The target is a MarR-family DNA-binding transcriptional regulator from Actinomycetes.

Target sequence: MESPHASRHPHDPVPPHDPSRSHDPSRSHDPGRSHDPGRSHDPGRSHDPGRSHEETPASWEGLPSWLLAQTAHHAGRLVAEGFSSVGGRGYHYRLLAALEQYGPASQAALGRRSGIHVSDMVATINELAERELVERAPDPSDRRRNIISPTTAGKRQLRRLEEQLAERQDELLAPLSAEEREQLTGLLSKLLDHHNRLAGARGEPRR

Starting nanobody, numbered sequentially along the chain: QVQLQESGGGLVQAGGSLRLSCAASGNIDSIYNMGWYRQAPGKEREFVAAISFPGITNYADSVKGRFTISRDNAKNTVYLQMNSLKPEDTAVYYCASNGRRYWGQGTQVTVSS

This is the structural model for those sequences.
């Protein structure tokens, strides 16, 4: 049985309190002899303490692809924390924002506009409807499907999500000047456009 | 390819206001943000303000509190409301998108004493 949700990130994830990490007290009060705080139960990595103290980066840490992946992890964490702080999730934002931008729509149209997979769309719409943030009504032109619309509370929730998104951008980008932020946007959009064009040319789904 | 067209420049007295517009056309699906830069005679082009598609703004310190950037996604247009104008705001104002990737031709703003 595979654990698809136990995937390791490219960098070492914060371990969720390893039960075998117990700080077994050294057998004696001679801590310098047998209990090394730098030792871990992972013998390969823990047997090279000089490397962790050398301040020498690993050979891959200077690669732009590694830097981009690590920064994207922090960006995702900050945005998720911001949305969570107002009782929301990323899919709530994408669906409510799509409703604001394009107007009321069927579930299928919202899936296309938001890029959310159909199974996640159903769950997201149910969650928002249970919270009275959206509502369903039969499509007058096709009673087999519903039209999804935001409620007044849904519009207020979108504004709260937007505020959190803006605050988390400022937090992520805090060390950058206004001009550096614009340079970063230019570089990232250039890369994104290039790879999206390649994916479209191969018929691959866009992210 | 994206085309950016500025409008709204002109002559105004110090303390006055102007509103600049920038309309985007062409491959607008590739635009992630739009904004303004300016260049005074003999000086380097400098950042003024930008707004992203979700509405997140970025301002140079020299214009905070006086200039407001906004957008109308239905018209693919960005506006720069410039209040409390000073002679040092005199410049050619250029619309730009995606940081500094696409540029308009510029519109002159002149603030007289």

Every structure and outcome here reflects how a prediction model sees the interface, and none is a laboratory measurement.

## Mutant 1

What do Asn58Gly and Gly99Glu do to the starting nanobody? Asn58, in CDR2, hydrogen-bonds to the target's Glu182 and Ala178 backbone. Gly99, in CDR3, grazes target Glu182, Thr185 and Gly186.

The mutant is far inferior by the score, so the start remains the parent sequence. The model can no longer place the binder reliably. Glycine removes the hydrogen-bonding side chain, and the new glutamate may repel target Glu182; either could be responsible.

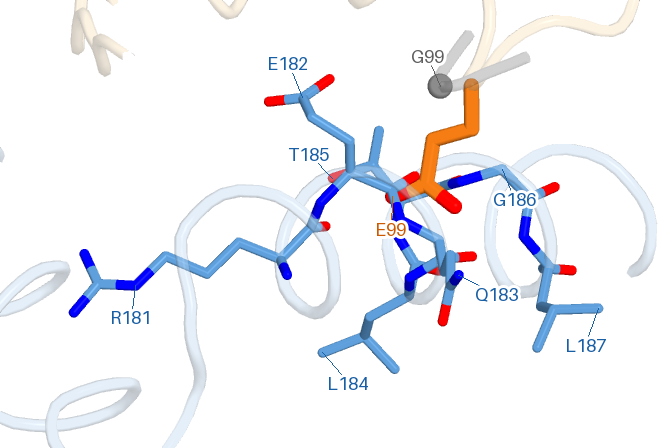
Gly99Glu, laid onto the parent's pose, with the old residue gray, the new one orange, and target residues including Glu182, Thr185 and Gly186 blue. Each close-up shows one of several predicted models, with close polar atoms joined by dashes; the text goes by what most predictions agree on, which may be fewer bonds.

## Mutant 2

How do Tyr32Lys, Ile56Ser, Gly99Phe and Arg101Thr fare together? Tyr32, in CDR1, rests on target Ser189 and Leu192 and hydrogen-bonds to Asp193. Ile56, in CDR2, lies against target Leu165, Ala166 and Gln169. In CDR3, Gly99 makes only glancing contact, while Arg101 meets target Lys190 and forms a salt bridge with Asp193.

By the score, this combination is inferior and is dropped. In a shifted pose, Lys32 pairs with target Asp193 and Phe99 covers target Glu182, Thr185 and Gly186. Ser56 and Thr101 hold no lasting contact, and Asn58 loses its bond to target Glu182. Lost hydrophobic packing at position 56 may be part of the cost.

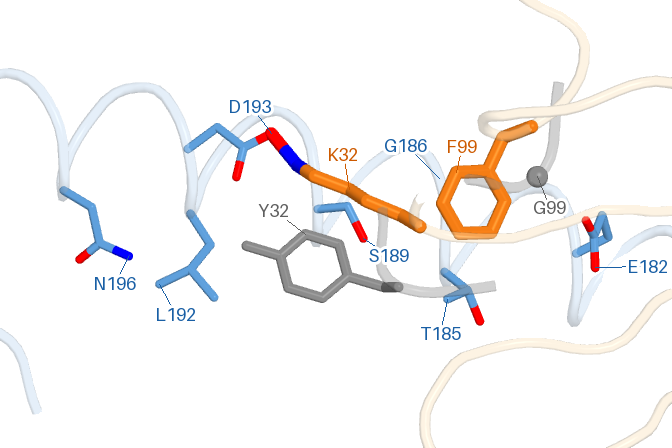
Tyr32Lys and Gly99Phe, with target Glu182, Thr185, Gly186 and Asp193.

## Mutant 3

What follows from Tyr32Arg and Phe53Met? Tyr32 contacts target Ser189, Leu192 and Asp193, and Phe53, in CDR2, leans on target Gln101.

This mutant is superior by the score and becomes the parent sequence. Arg32 forms a salt bridge with target Asp193 while still lying against Leu192, and Met53 only brushes target Gln101. Arginine plausibly suits this spot by offering charge to the aspartate and a long chain to the leucine, though the two replacements are not tested separately.

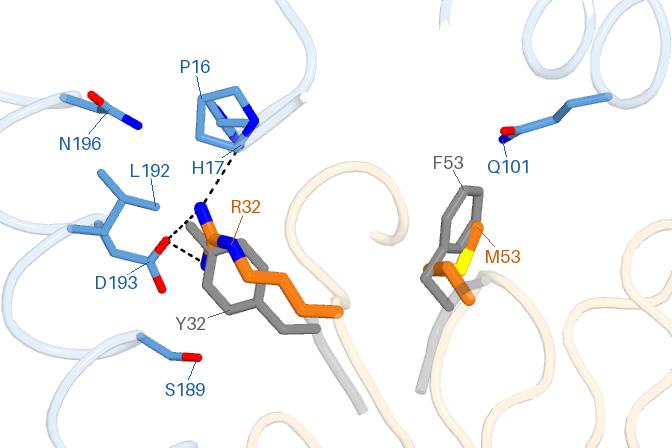
Tyr32Arg and Phe53Met, with target Gln101, Leu192 and Asp193.

## Mutant 4

Where do Arg32Lys and Arg100Pro lead? Arg32 engages target Leu192 and Asp193, and Arg100, in CDR3, rests on target Gln183.

The score is about level, and the parent sequence stays. Lys32 keeps the salt bridge but loses the leucine contact, and Pro100 has no stable partner. This suggests that the charge pair matters more than either lost contact.

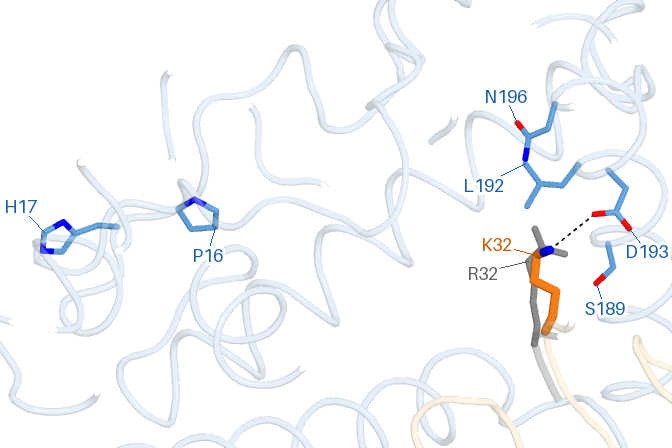
Arg32Lys, with target Ser189, Leu192 and Asp193.

## Mutant 5

What happens when CDR1 takes Arg32His and Asn33Gly? Arg32 holds target Leu192 and Asp193, while Asn33 hydrogen-bonds to target Glu182.

The result is far inferior by the score and is discarded. His32 touches target Ser189 and hydrogen-bonds to Asp193, while Gly33 makes no lasting contact. Histidine is mostly uncharged, so the likely cost is giving up a salt bridge and the bond to the glutamate at once. Glycine may also loosen the loop.

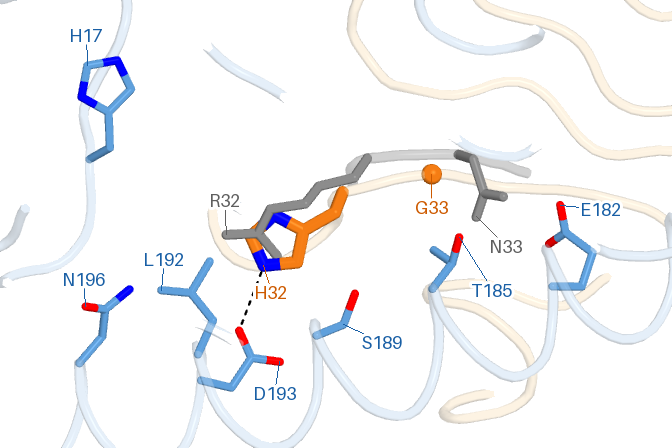
Arg32His and Asn33Gly, with target Glu182, Ser189 and Asp193.

## Mutant 6

How does the binder respond to Asn33Ser, Gly55Phe, Gly99His and Arg100Asp? Asn33 bonds to target Glu182, and Gly55, in CDR2, has no regular partner. Gly99 skims target Glu182, Thr185 and Gly186, and Arg100 meets target Gln183.

Superior by the score, this mutant carries all four replacements into the parent sequence. The pose shifts, with Phe55 against target Glu162 and Leu165, and His99 against target Glu182, Gln183 and Gly186. Ser33 makes only faint contact and Asp100 nothing steady. Asn58 gains packing on target Glu182, while Ile56 leaves target Leu165. Rings in place of two glycines probably fill unused space, but no single replacement can take the credit.

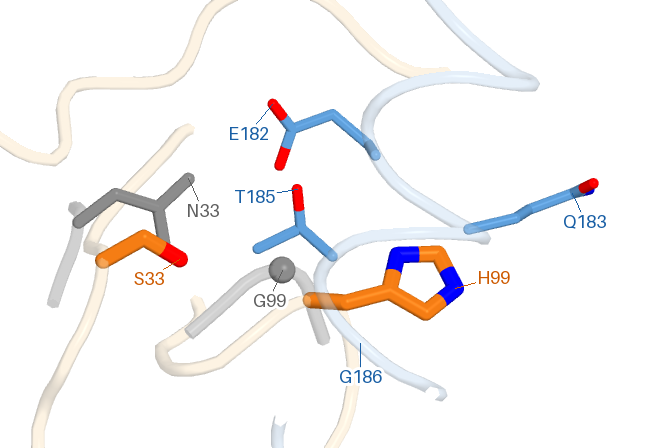
Gly99His and Asn33Ser, with target Glu182, Gln183, Thr185 and Gly186.

## Mutant 7

What is the effect of Ile31Ala with Arg32Tyr? In CDR1, Ile31 has no consistent target contact, while Arg32 engages target Leu192 and Asp193.

The pair is inferior by the score and is left behind. Tyr32 lies against target Asp193 and hydrogen-bonds to it, and Ala31 stays unengaged. Ser33 gains a bond to target Glu182, but binder Asn58 and His99 each lose some packing. As in mutant 3, the aspartate appears to favor a charged partner.

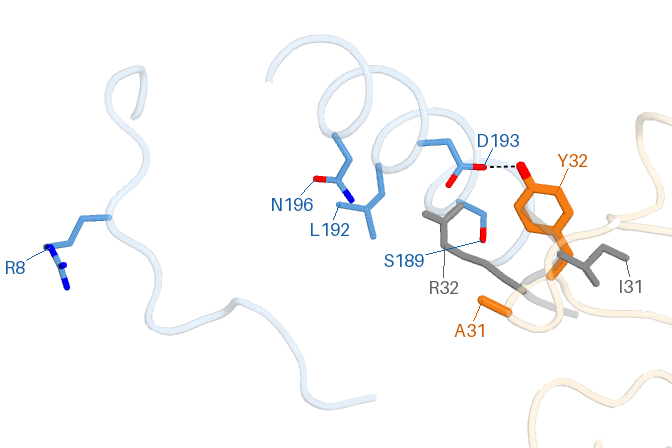
Arg32Tyr and Ile31Ala, with target Ser189, Leu192 and Asp193.

## Mutant 8

How do Met53Phe and Phe55Tyr play out in CDR2? Met53 now grazes target Tyr93, and Phe55 sits on target Glu162 and Leu165.

By the score the mutant is inferior, so the parent sequence stands. The pose moves and neither new ring finds a stable contact, although Ile56 gains one with target Gln169. Tyrosine's hydroxyl may fit poorly beside the leucine, or the stiffer residue at 53 may displace the loop.

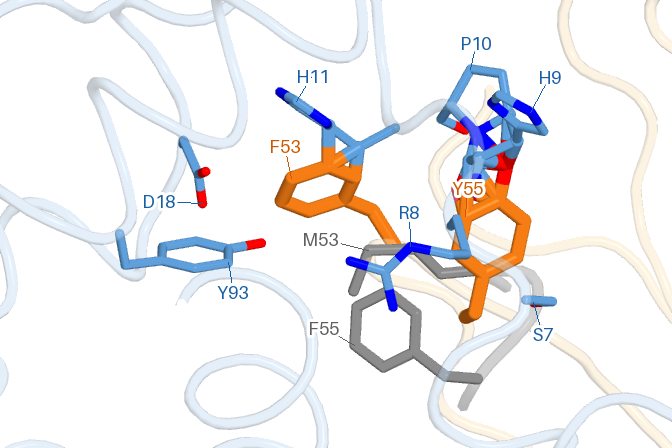
Phe55Tyr and Met53Phe, with target Ser7 through His11, Asp18 and Tyr93.

## Mutant 9

What comes of Ala50Ser and His99Asn? Ala50, in CDR2, touches target Glu182, and His99 covers target Glu182, Gln183 and Gly186.

Mutant and parent sequence are roughly tied by the score, and the parent is kept. Ser50 hydrogen-bonds to target Glu182, Asn99 has no lasting contact, and binder Asn58 stops packing against the glutamate. The new bond may offset the lost packing.

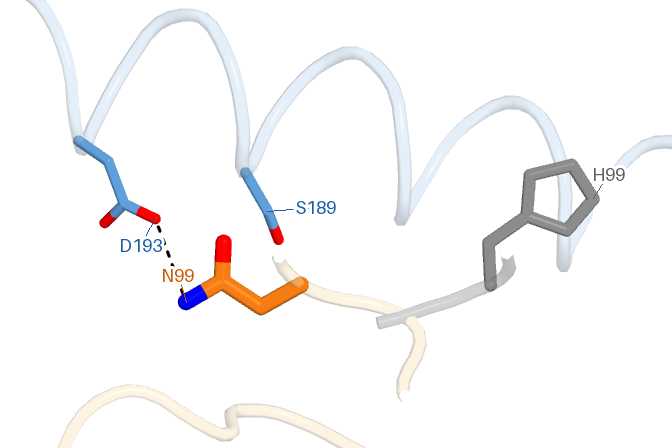
His99Asn, with the old binder laid onto the new pose, beside target Ser189 and Asp193.

## Mutant 10

What do Ile28Thr and Arg101Thr bring? Ile28, in CDR1, has no steady partner, and Arg101 by now only brushes target Lys190.

The mutant proves superior by the score and is the new parent sequence. The threonines contact no more than the old residues did, so local contacts do not explain the gain. The pose shifts, however: Ser33 gains a hydrogen bond to target Glu182, His99 gains a backbone hydrogen bond with it, and Asn98 settles on target Ser189. Asn58 lets go of target Glu182, and His99 of target Gly186. The benefit may come from this reseating.

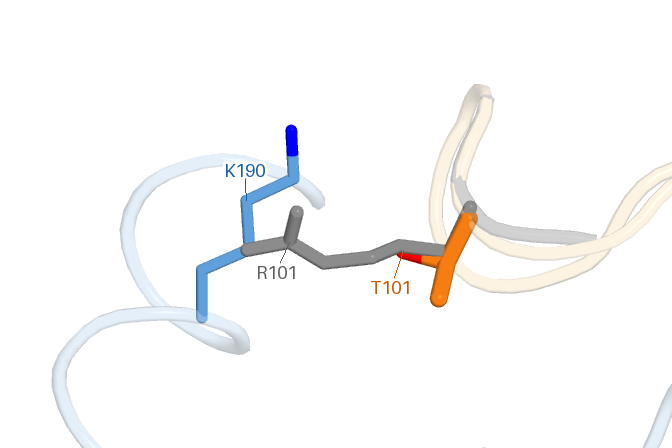
Arg101Thr, with the old binder laid onto the new pose, beside target Lys190.

## Mutant 11

How does CDR3 take His99Gln and Asp100Tyr? His99 has its backbone bond with target Glu182 and packs against Glu182 and Gln183. Asp100 now forms a salt bridge with target Lys190.

This version is inferior by the score and is not adopted. In a shifted pose, Gln99 meets target Ser189 and Tyr100 hydrogen-bonds to target Asp193. Asn58 regains its bond to target Glu182 as Ser33 loses its own, and Asn98 leaves target Ser189. The new contacts probably fail to repay the lost salt bridge and histidine contacts.

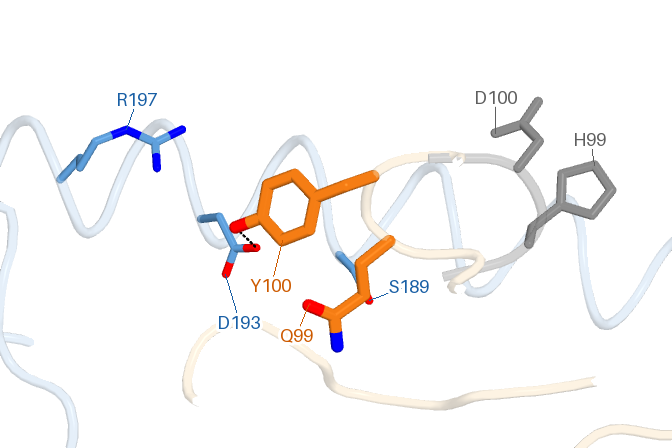
His99Gln and Asp100Tyr, with the old binder laid onto the new pose, beside target Ser189, Asp193 and Arg197.

## Mutant 12

What about Asn27Ser in CDR1 and Tyr102Leu in CDR3? Neither original residue is in regular contact with the target.

The mutant comes out inferior by the score and is set aside. The new residues are equally unengaged, but the pose shifts, and target Glu182 loses its hydrogen bonds with binder Ser33 and His99 and its packing with Ala50. An indirect effect on loop shape is possible.

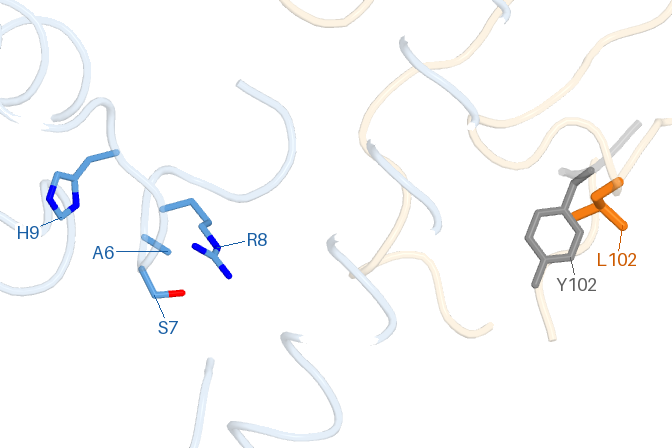
Tyr102Leu, with target Ala6, Ser7, Arg8 and His9.

## Mutant 13

How does Tyr102Leu fare alongside Tyr59Met? Tyr102 has no stable contact, and Tyr59, in CDR2, skims target Ala178.

The score is essentially unchanged, and the parent sequence is retained. Although the pose shifts, Met59 skims the same alanine and Leu102 remains free. Suspicion for mutant 12 therefore leans toward Asn27Ser, unless methionine compensates here.

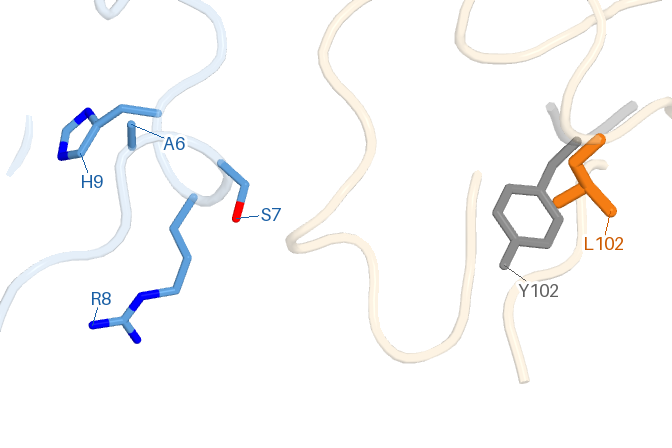
Tyr102Leu in this mutant, with target Ala6 through His9.

## Mutant 14

What results from Ser33Thr and Asn98Phe? Ser33 hydrogen-bonds to target Glu182, and Asn98, in CDR3, rests on target Ser189.

By the score, the mutant is inferior by a wide margin and is rejected. The binder adopts a different pose, with Phe98 across target Thr185, Gly186 and Ser189, and Thr33 hardly reaching target Glu182. The ring may be too bulky for the earlier fit, and threonine's extra methyl may disturb the hydrogen bond.

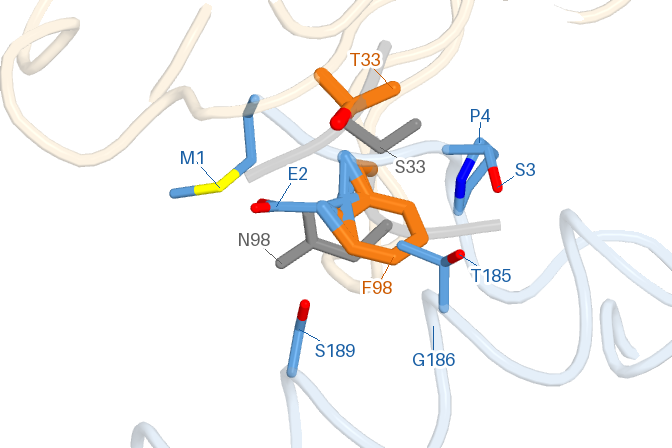
Asn98Phe and Ser33Thr, with target Met1 through Pro4, Thr185, Gly186 and Ser189.

## Mutant 15

Where do Arg32Leu and Tyr59Phe leave the design? Arg32 lies along target Ser189 and Leu192 and pairs with Asp193, while Tyr59 lightly touches target Ala178.

It is inferior by the score, and neither replacement is kept. The binder sits differently, with Leu32 disengaged and Phe59 still grazing the alanine. Loss of the salt bridge is the likelier cause, since leucine offers an aspartate neither charge nor a hydrogen bond.

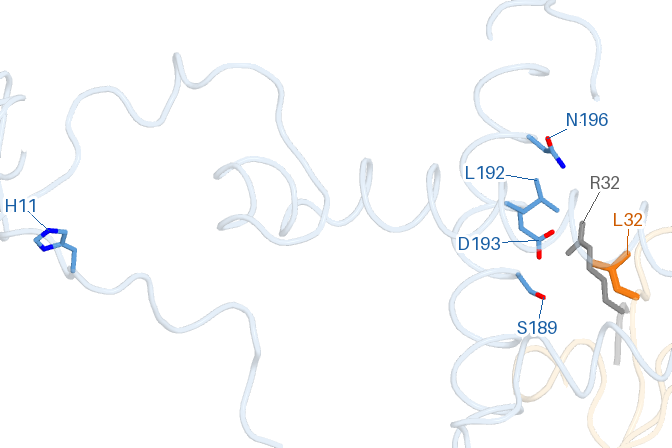
Arg32Leu, with target Ser189, Leu192 and Asp193.

## Mutant 16

What do Ile31Tyr and Ile56Val do? Ile31 has no settled contact, and Ile56 presses against target Ala166.

The mutant is far inferior by the score, and the parent sequence holds. Tyr31 finds no partner, and Val56 only brushes target Gln169. As the pose shifts, Asn98 leaves target Ser189, and His99 loses its backbone bond with target Glu182 and its packing on Gln183. Valine may be too short to brace CDR2, though tyrosine could also be disturbing CDR1.

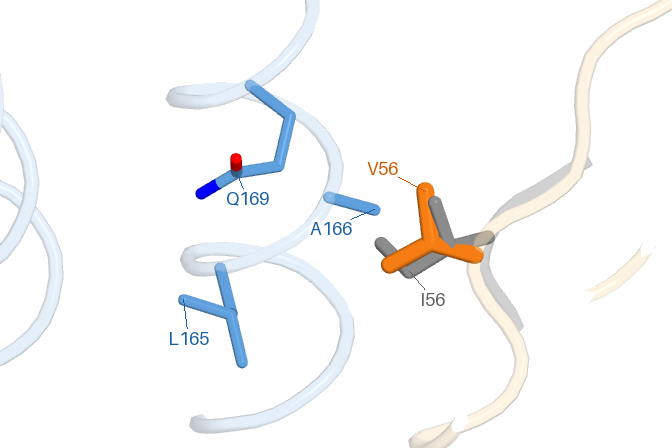
Ile56Val, with target Leu165, Ala166 and Gln169.

## The design and its interface

The best design overall is mutant 10, far superior to the start by the score and with a confidently predicted interface. It carries Ile28Thr, Tyr32Arg, Asn33Ser, Phe53Met, Gly55Phe, Gly99His, Arg100Asp and Arg101Thr.

Its sequence: QVQLQESGGGLVQAGGSLRLSCAASGNTDSIRSMGWYRQAPGKEREFVAAISMPFITNYADSVKGRFTISRDNAKNTVYLQMNSLKPEDTAVYYCASNHDTYWGQGTQVTVSS

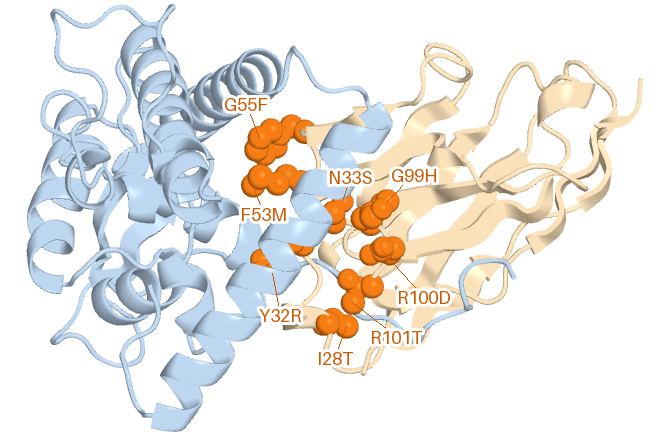
The whole final complex, with the target pale blue, the binder pale orange, and side chains that differ from the start as orange spheres.

The predictions favor a binder that matches the charges on the target's helical surface. Binder position 32 suits a positive side chain facing target Asp193, with arginine also reaching Leu192, and binder Asp100 complements target Lys190. Target Glu182 is a hub, met by the binder's small Ser33 and Ala50, His99 and framework Phe47. Nearby, binder Asn58 bonds to the backbone of target Ala178, and compact Asn98 fits against target Ser189. Hydrophobic Phe55 and Ile56 let the binder cover target Glu162, Leu165 and Ala166.

The predictions disfavor mutants with an uncharged residue at binder position 32, glycine at 33 or 58, tyrosine at 55, a shorter side chain at 56, a large ring at 98 or an acid at 99. Each of these replacements comes with others, so the preferences are inferences, best supported at the repeatedly tested position 32.